# Side-chain choices in a minibinder against NosL

The target is NosL, a copper-binding lipoprotein from Stutzerimonas stutzeri. The site combines a cysteine-containing loop, a second loop presenting a methionine, and neighbouring helices. All structures and outcomes here are model predictions, not experimental results.

Target sequence: CGEKEEVQQSLEPVAFHDSDECHVCGMIITDFPGPKGQAVEKRGVKKFCSTAEMLGWWLQPENRLLDAKLYVHDMGRSVWEKPDDGHLIDATSAYYVVGTSLKGAMGASLASFAEEQDAKALAGMHGGRVLRFEEIDQALLQEAASMQHGGMHDHAPNGAHNAHAGH

Starting binder, 78 residues: MSDRELAEEIIRLLEREIRLLDRYGPDYATEEALRRAQRLFYPAFLVLGPKNFERVRRVMRRFFRKWRRLARERARRQ

This is the structural model for those sequences.
Amino acid sequence: CGEKEEVQQSLEPVAFHDSDECHVCGMIITDFPGPKGQAVEKRGVKKFCSTAEMLGWWLQPENRLLDAKLYVHDMGRSVWEKPDDGHLIDATSAYYVVGTSLKGAMGASLASFAEEQDAKALAGMHGGRVLRFEEIDQALLQEAASMQHGGMHDHAPNGAHNAHAGH
Amino acid sequence: MSDRELAEEIIRLLEREIRLLDRYGPDYATEEALRRAQRLFYPAFLVLGPKNFERVRRVMRRFFRKWRRLARERARRQ
């Protein structure tokens, strides 16, 4: 075969290796449960130990101009404790569950699915609501992080947030 | 609290965790210690500007590398 591989425009997902560090936090990605993310560019791959970290990274103004393909695990074809790299899907086409009780690498995580019915099933069992990629913004990620970490928006013992809950 | 002040507070708390790892070794490298650090780090990632976040990130990486080494040592003792 005489095909020239260096002209290929396809940005394919890659496996996560035991030494891979998260681009955001520097943790070893495979040490932790829950779906992972990757941003594949011509020059390399940035890997993330959670979908929430990848999406938070992508939403930053300096990263939105990158020519990258985003991938996340399909948790409909993976177990939570060890996601299957054979089922990395286009992050922009995935369904996400926010507000689930399942914990990922950083606590808060958005479970990702190729199929809406799988996302709805997880939401039914573990809580949360189903979203599309374009519905995920900075404010949603901040709110999800607050809920997962006993956030400042909840019934903190000394809370001015009683005003928030009241009206 | 300013962006810089928030970053400095988070760094102080993370550095305290690092000092405790240094002092107590593998016995301190628990899942709870990791979760305390993560509860500081992840909200910072979402709210800090890039310059102040990078300062926090460097300290978190120092914490995690040390924690992981000690946690692996702790597991081998079983």
């Amino acid at each position: 075969c005489g095909e020239k591989e260096e002209v290929q425009q396809s940005l394919e997902p890659v496996a996560f290796h035991d030494s891979d560090e998260c681009h955001v936090c520097g943790m070893i990605i495979t040490d932790f449960p829950g779906p992972k993310g990757q941003a594949v560019e011509k020059r390399g791959v940035k890997k993330f130990c959670s979908t929430a970290e990848m999406l938070g990274w992508w939403l930053q103004p300096e990263n939105r101009l990158l020519d990258a393909k985003l991938y996340v695990h399909d948790m409909g074809r993976s177990v939570w404790e060890k996601p299957d790299d054979g089922h990395l899907i286009d992050a922009t086409s995935a369904y996400y569950v926010v507000g689930t009780s399942l914990k990922g690498a950083m606590g808060a995580s958005l479970a990702s699915f190729a199929e809406e019915q799988d996302a709805k099933a997880l939401a039914g069992m573990h809580g949360g609501r189903v979203l599309r990629f374009e519905e995920i913004d900075q404010a949603l990620l901040q709110e999800a992080a607050s809920m997962q970490h006993g956030g400042m928006h909840d019934h903190a013992p000394n809370g001015a947030h009683n005003a928030h809950a009241g009206h | 609290m300013s962006d810089r002040e928030l970053a400095e507070e988070i760094i102080r708390l993370l550095e305290r965790e690092i000092r405790l790892l240094d002092r107590y070794g593998p016995d301190y490298a628990t899942e709870e210690a990791l979760r305390r650090a993560q509860r500081l780090f992840y909200p910072a990632f979402l709210v800090l500007g890039p310059k102040n976040f990078e300062r926090v990130r460097r300290v978190m990486r120092r914490f995690f590398r040390k924690w992981r080494r000690l946690a692996r040592e702790r597991a081998r003792r079983q």

The binder meets this site with its second and third helices. Every change is to the binder, and each trial builds on the best design so far, initially the starting sequence.

## Helix 2 and the centre of the site

Trial 1 sets P26E+Q38F+Y42R against the starting design, and the predicted advantage goes to the start by a wide margin. Originally, binder Q38 hydrogen-bonds to the backbone of target A105 and rests on target M106, while binder Y42 lies against target E53, M106 and A145. Binder P26, in a loop, has no stable contact. The variant cannot be placed reliably, so its contacts offer no explanation.

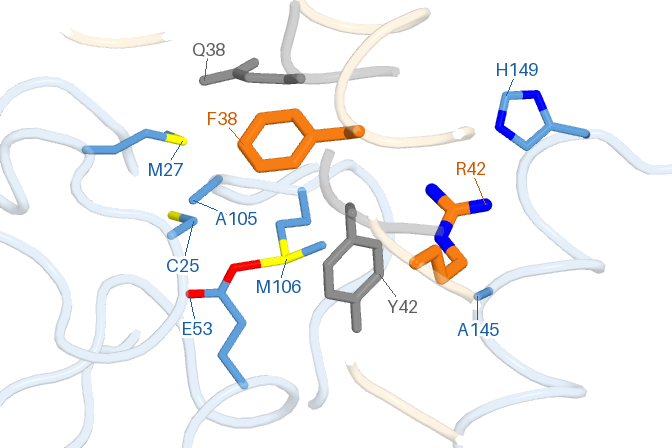
Q38F and Y42R near target E53, A105, M106 and A145, with old side chains gray, new ones orange and target residues blue. Here and below, any dashes link polar atoms that lie close in one sampled model; the description keeps to bonds found in a majority of the models.

In trial 2, the Q38F+Y42R+G49R variant's engagement with the target is expected to fade sharply. The binder shifts: its F38 meets target M27, F32 and M106 but cannot make glutamine's hydrogen bond. Binder R42 leaves target E53 and M106, hydrogen-bonding instead to target H149 and the A145 backbone. Binder loop residue R49 finds no lasting partner. The new contacts apparently fail to replace the old, though no single change can be blamed.

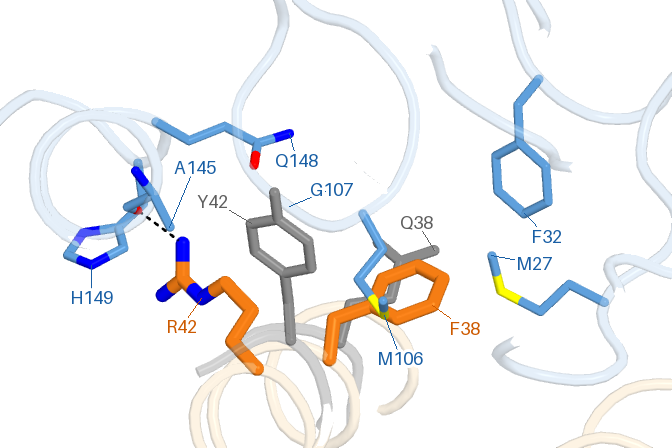
Y42R and Q38F with target M27, F32, M106, A145 and H149.

Applied to this binder in trial 3, E32R+L40I+F45R is predicted to be highly detrimental to binding. All lie in helix 2, but only F45 has steady target contacts beforehand, with target V24, E53, G56 and W57. Putting a charge into that largely nonpolar patch is a plausible cause, although the variant has no reliable placement to check.

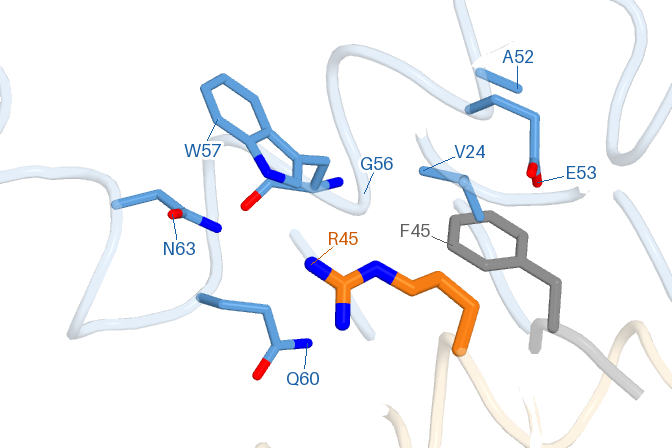
F45R with target V24, E53, G56 and W57.

Trial 4's Q38I+R61N+R68Y variant looks, in the prediction, like a worse binder than the start. Binder I38 touches target M27 and M106 but gives up the backbone hydrogen bond. On helix 3, N61 loses the salt bridge to target E21, and Y68 trades the salt bridge to target D31 for a hydrogen bond. The binder also moves. Poorer charge pairing may contribute, but the effects cannot be separated.

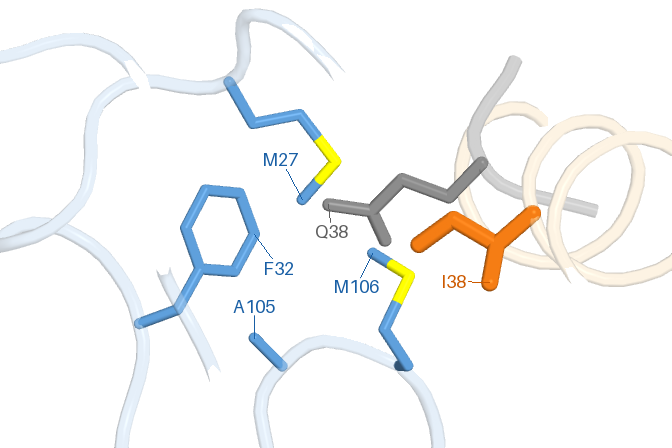
Q38I with target M27, F32, A105 and M106.

The computed verdict on trial 5, F45W alone, is greatly reduced binding. Tryptophan keeps target V24, E53 and G56 as neighbours and adds target A52, but loses target W57. Elsewhere, binder Y42 comes off target E53, and binder R57 loses its hydrogen bond to the backbone of target H23. This suggests a pocket sized for phenylalanine, where a larger ring disturbs the surrounding fit.

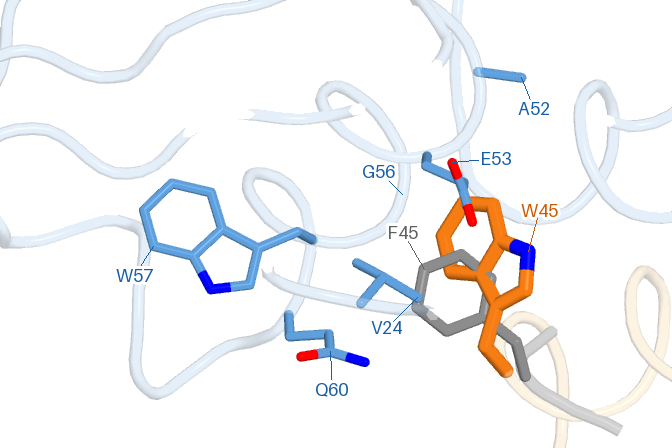
F45W with target V24, A52, E53, G56 and W57.

## Aromatic side chains facing the target's loops

Trial 6, Y42S+R57V+F64W, is a large predicted loss for binding. Serine removes the ring at binder position 42, and valine cannot reproduce binder R57's hydrogen bonds to the backbone of target H23 and V24. Tryptophan enlarges the helix 3 ring that sits on target M27, I28 and F32. Any of these could matter, and no dependable bound structure emerges to distinguish them.

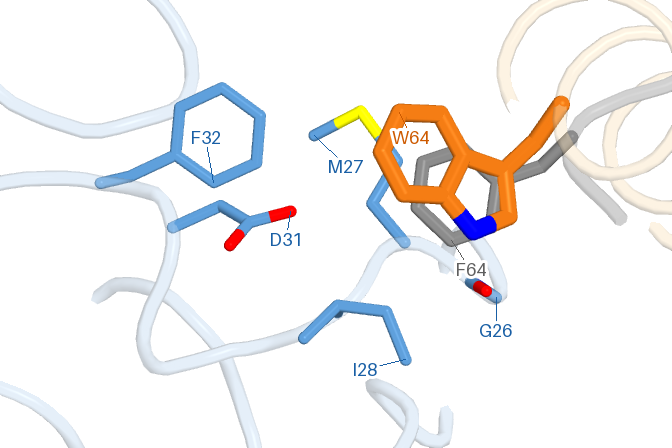
F64W with target M27, I28, D31 and F32.

Trial 7 compares L34M+Q38Y+F41Q with the start, which holds a large predicted advantage. Binder M34 only grazes target F32, where leucine sat snugly, and binder Y38 keeps target M106 without the hydrogen bond to target A105. Binder F41 covered target V24, C25 and M106; glutamine loses the methionine but hydrogen-bonds to the valine's backbone. With the binder displaced, its Y42 and F45 also lose contacts, suggesting that helix 2 as a whole sits less well.

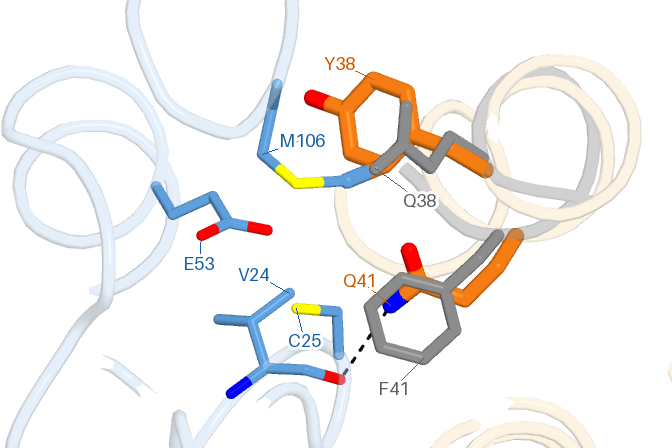
F41Q and Q38Y with target V24, C25, E53 and M106, the old binder overlaid on the new pose.

With F64D in trial 8, modelled engagement with the target drops steeply. Phenylalanine spans target M27, I28 and F32, whereas aspartate reaches only the methionine, and the binder shifts. A short, charged side chain probably covers this greasy patch poorly, and nearby target D31 may repel it.

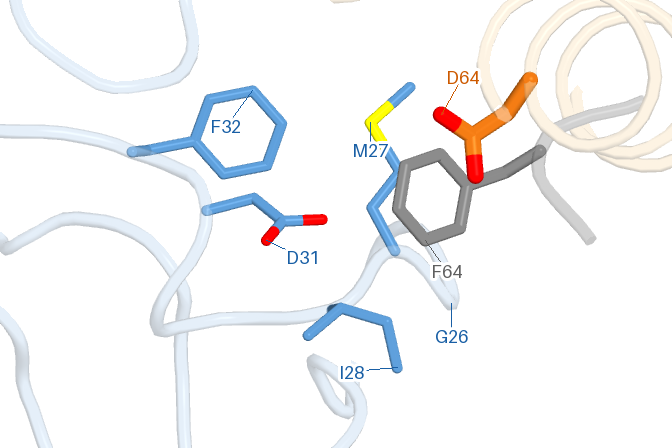
F64D with target M27, I28, D31 and F32.

In trial 9, Y42V is predicted to be very harmful to binding. Valine retains target M106 but loses target E53 and A145, and the binder settles differently. Nonpolar character alone seems insufficient here: valine is probably too short, and its branched shape is also less comfortable in a helix. The start remains the best design so far.

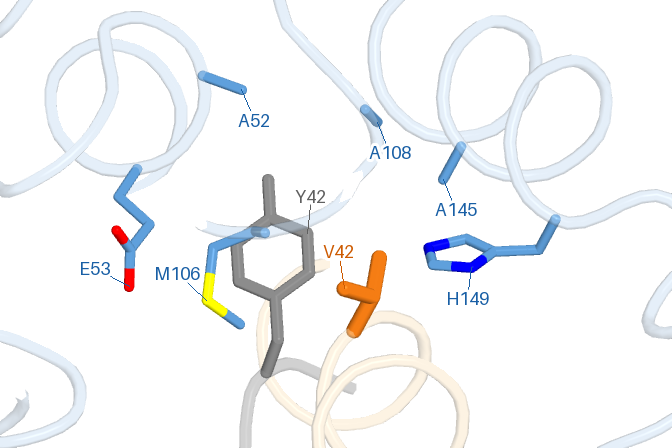
Y42V with target E53, M106 and A145.

Trial 10's Y42M+V47N+F64Y variant looks like a better binder than the start in the model. Binder M42 loses target A145, as valine did, but keeps both target E53 and M106, suggesting that reach matters more than a ring. Binder N47, on helix 2, hydrogen-bonds to target Q142, which the old valine only brushed. Binder Y64 stays on target M27, and its added hydroxyl allows hydrogen bonds to target D31 and the I28 backbone.

The binder shifts, and its R65 loses a salt bridge to target E21. The new hydrogen bonds may outweigh that, but no change is tested alone. All three are carried forward.

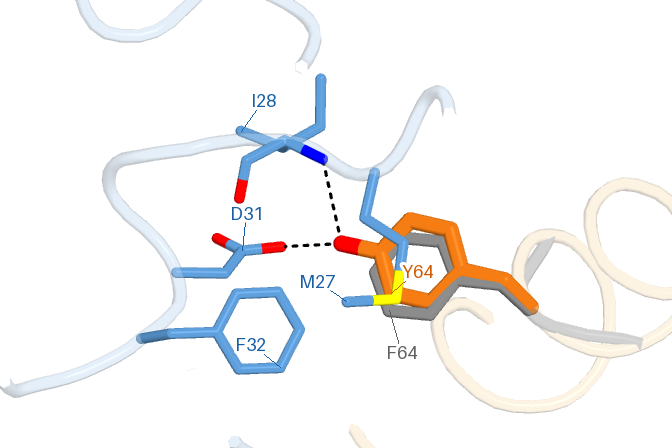
F64Y with target M27, I28, D31 and F32, the old binder overlaid on the new pose.

## The periphery of the interface

The computed verdict on trial 11, I10V+D27A+P43R, is slightly improved binding. Binder I10, in helix 1, only skimmed target M152, and none of the new residues, including A27 in a loop, holds a steady target contact. The contacts therefore do not explain the gain. Replacing proline could steady helix 2 by restoring a backbone hydrogen-bond donor, but that is conjecture. These changes are kept.

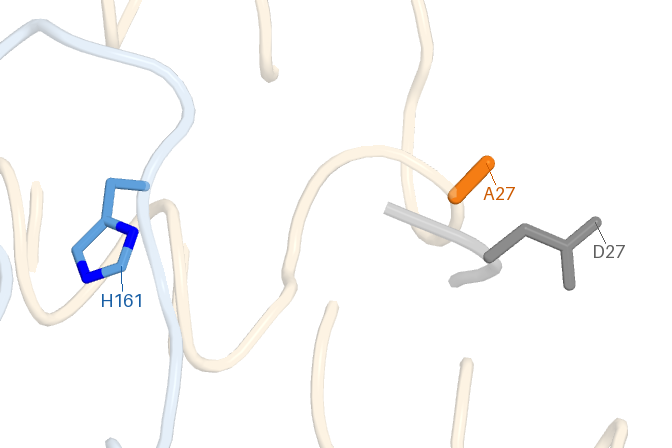
D27A with target H161.

## Around target C25 and M27

Trial 12, M60F, is a predicted gain for binding. On binder helix 3, methionine hardly reaches target M27, while phenylalanine lies against both target C25 and M27. Aromatic rings pair well with sulfur-containing side chains, and this one probably fills space left open before. The gain comes even though binder Y64 loses its hydrogen bond to target D31. This variant becomes the best design so far.

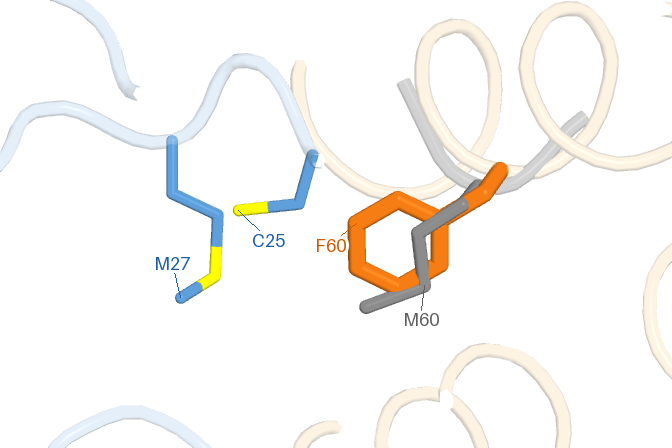
M60F with target C25 and M27.

Trial 13 puts F41S+F60M+Y64F against the best design so far, and the prediction is a tie. Binder S41 gives up the ring's contacts with target V24 and C25 and scarcely meets target M106. Binder M60 keeps only target C25, while binder F64 loses the hydrogen bond to target I28 but covers target C25 and M27.

Meanwhile, binder F53 reaches target V24 and binder R65 regains target E21. Such compensation may explain why undoing M60F carries no net cost in this combination. The changes are not adopted.

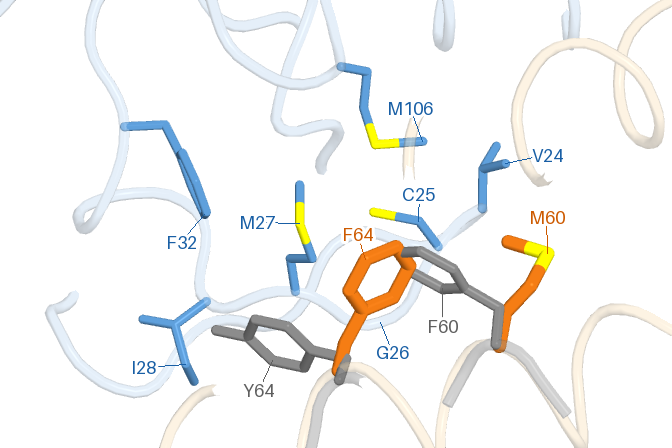
Y64F and F60M with target C25, M27, I28 and F32.

In trial 14, the E9L+R39P+F41V variant's engagement is expected to weaken slightly. Binder position 9, in helix 1, has no regular partner either way. Binder P39 loses arginine's contact with target Q148 and may strain helix 2. Binder V41 holds target M106 but leaves target V24 and C25. Binder F53 again meets target V24, perhaps softening the loss. These changes are also left behind.

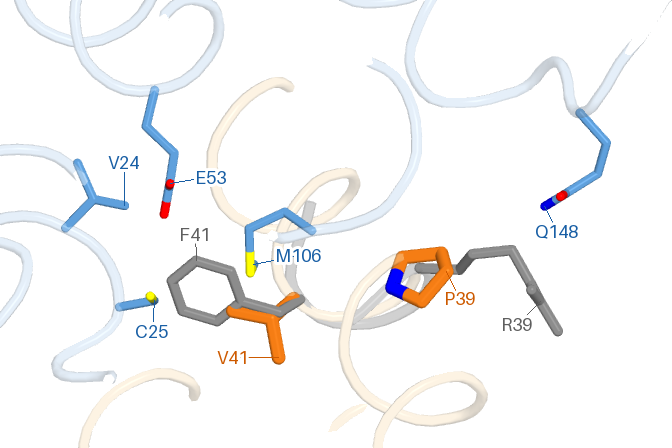
F41V and R39P with target V24, C25, M106 and Q148.

## The whole interface

The best design overall comes from trial 12 and carries I10V+D27A+Y42M+P43R+V47N+M60F+F64Y. It is predicted to bind far better than the start, and its interface is modelled with confidence.

Final sequence: MSDRELAEEVIRLLEREIRLLDRYGPAYATEEALRRAQRLFMRAFLNLGPKNFERVRRVFRRFYRKWRRLARERARRQ

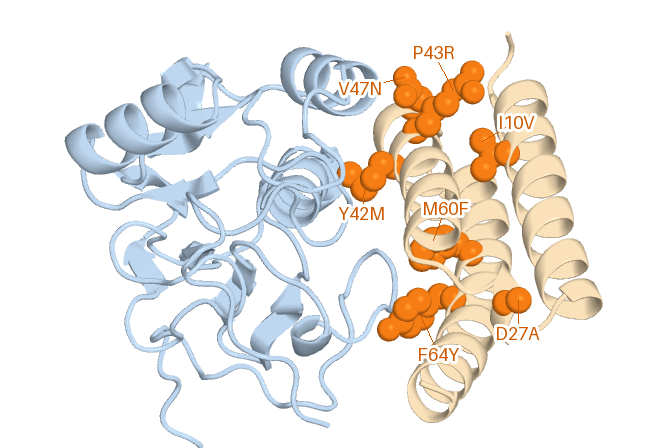
The final complex, with the target pale blue, the binder pale orange and side chains that differ from the start as orange spheres.

The predictions favor a closely fitted, mostly nonpolar binder face. On helix 2, that means phenylalanine at 45 against target V24, G56 and W57, and a long, uncharged side chain at 42, such as methionine or tyrosine, spanning target E53 and M106. On helix 3, they favor phenylalanine at 60 against target C25 and M27, and tyrosine or phenylalanine at 64 beside target M27. Binder position 41 appears more forgiving when neighbours can compensate.

Around this core, the favored design keeps binder L46 against target L141 and Q142, hydrogen bonds from binder Q38, N47 and R57, and salt bridges from binder R61 and R68 to target E21 and D31, respectively. None of these is tested in isolation.

The clearest things to avoid, according to the predictions, are tryptophan at binder position 45, valine at 42 and aspartate at 64. Arginine at 42 or 45 and hydrophobic replacements for binder Q38 also fare poorly, though only ever tried alongside other changes.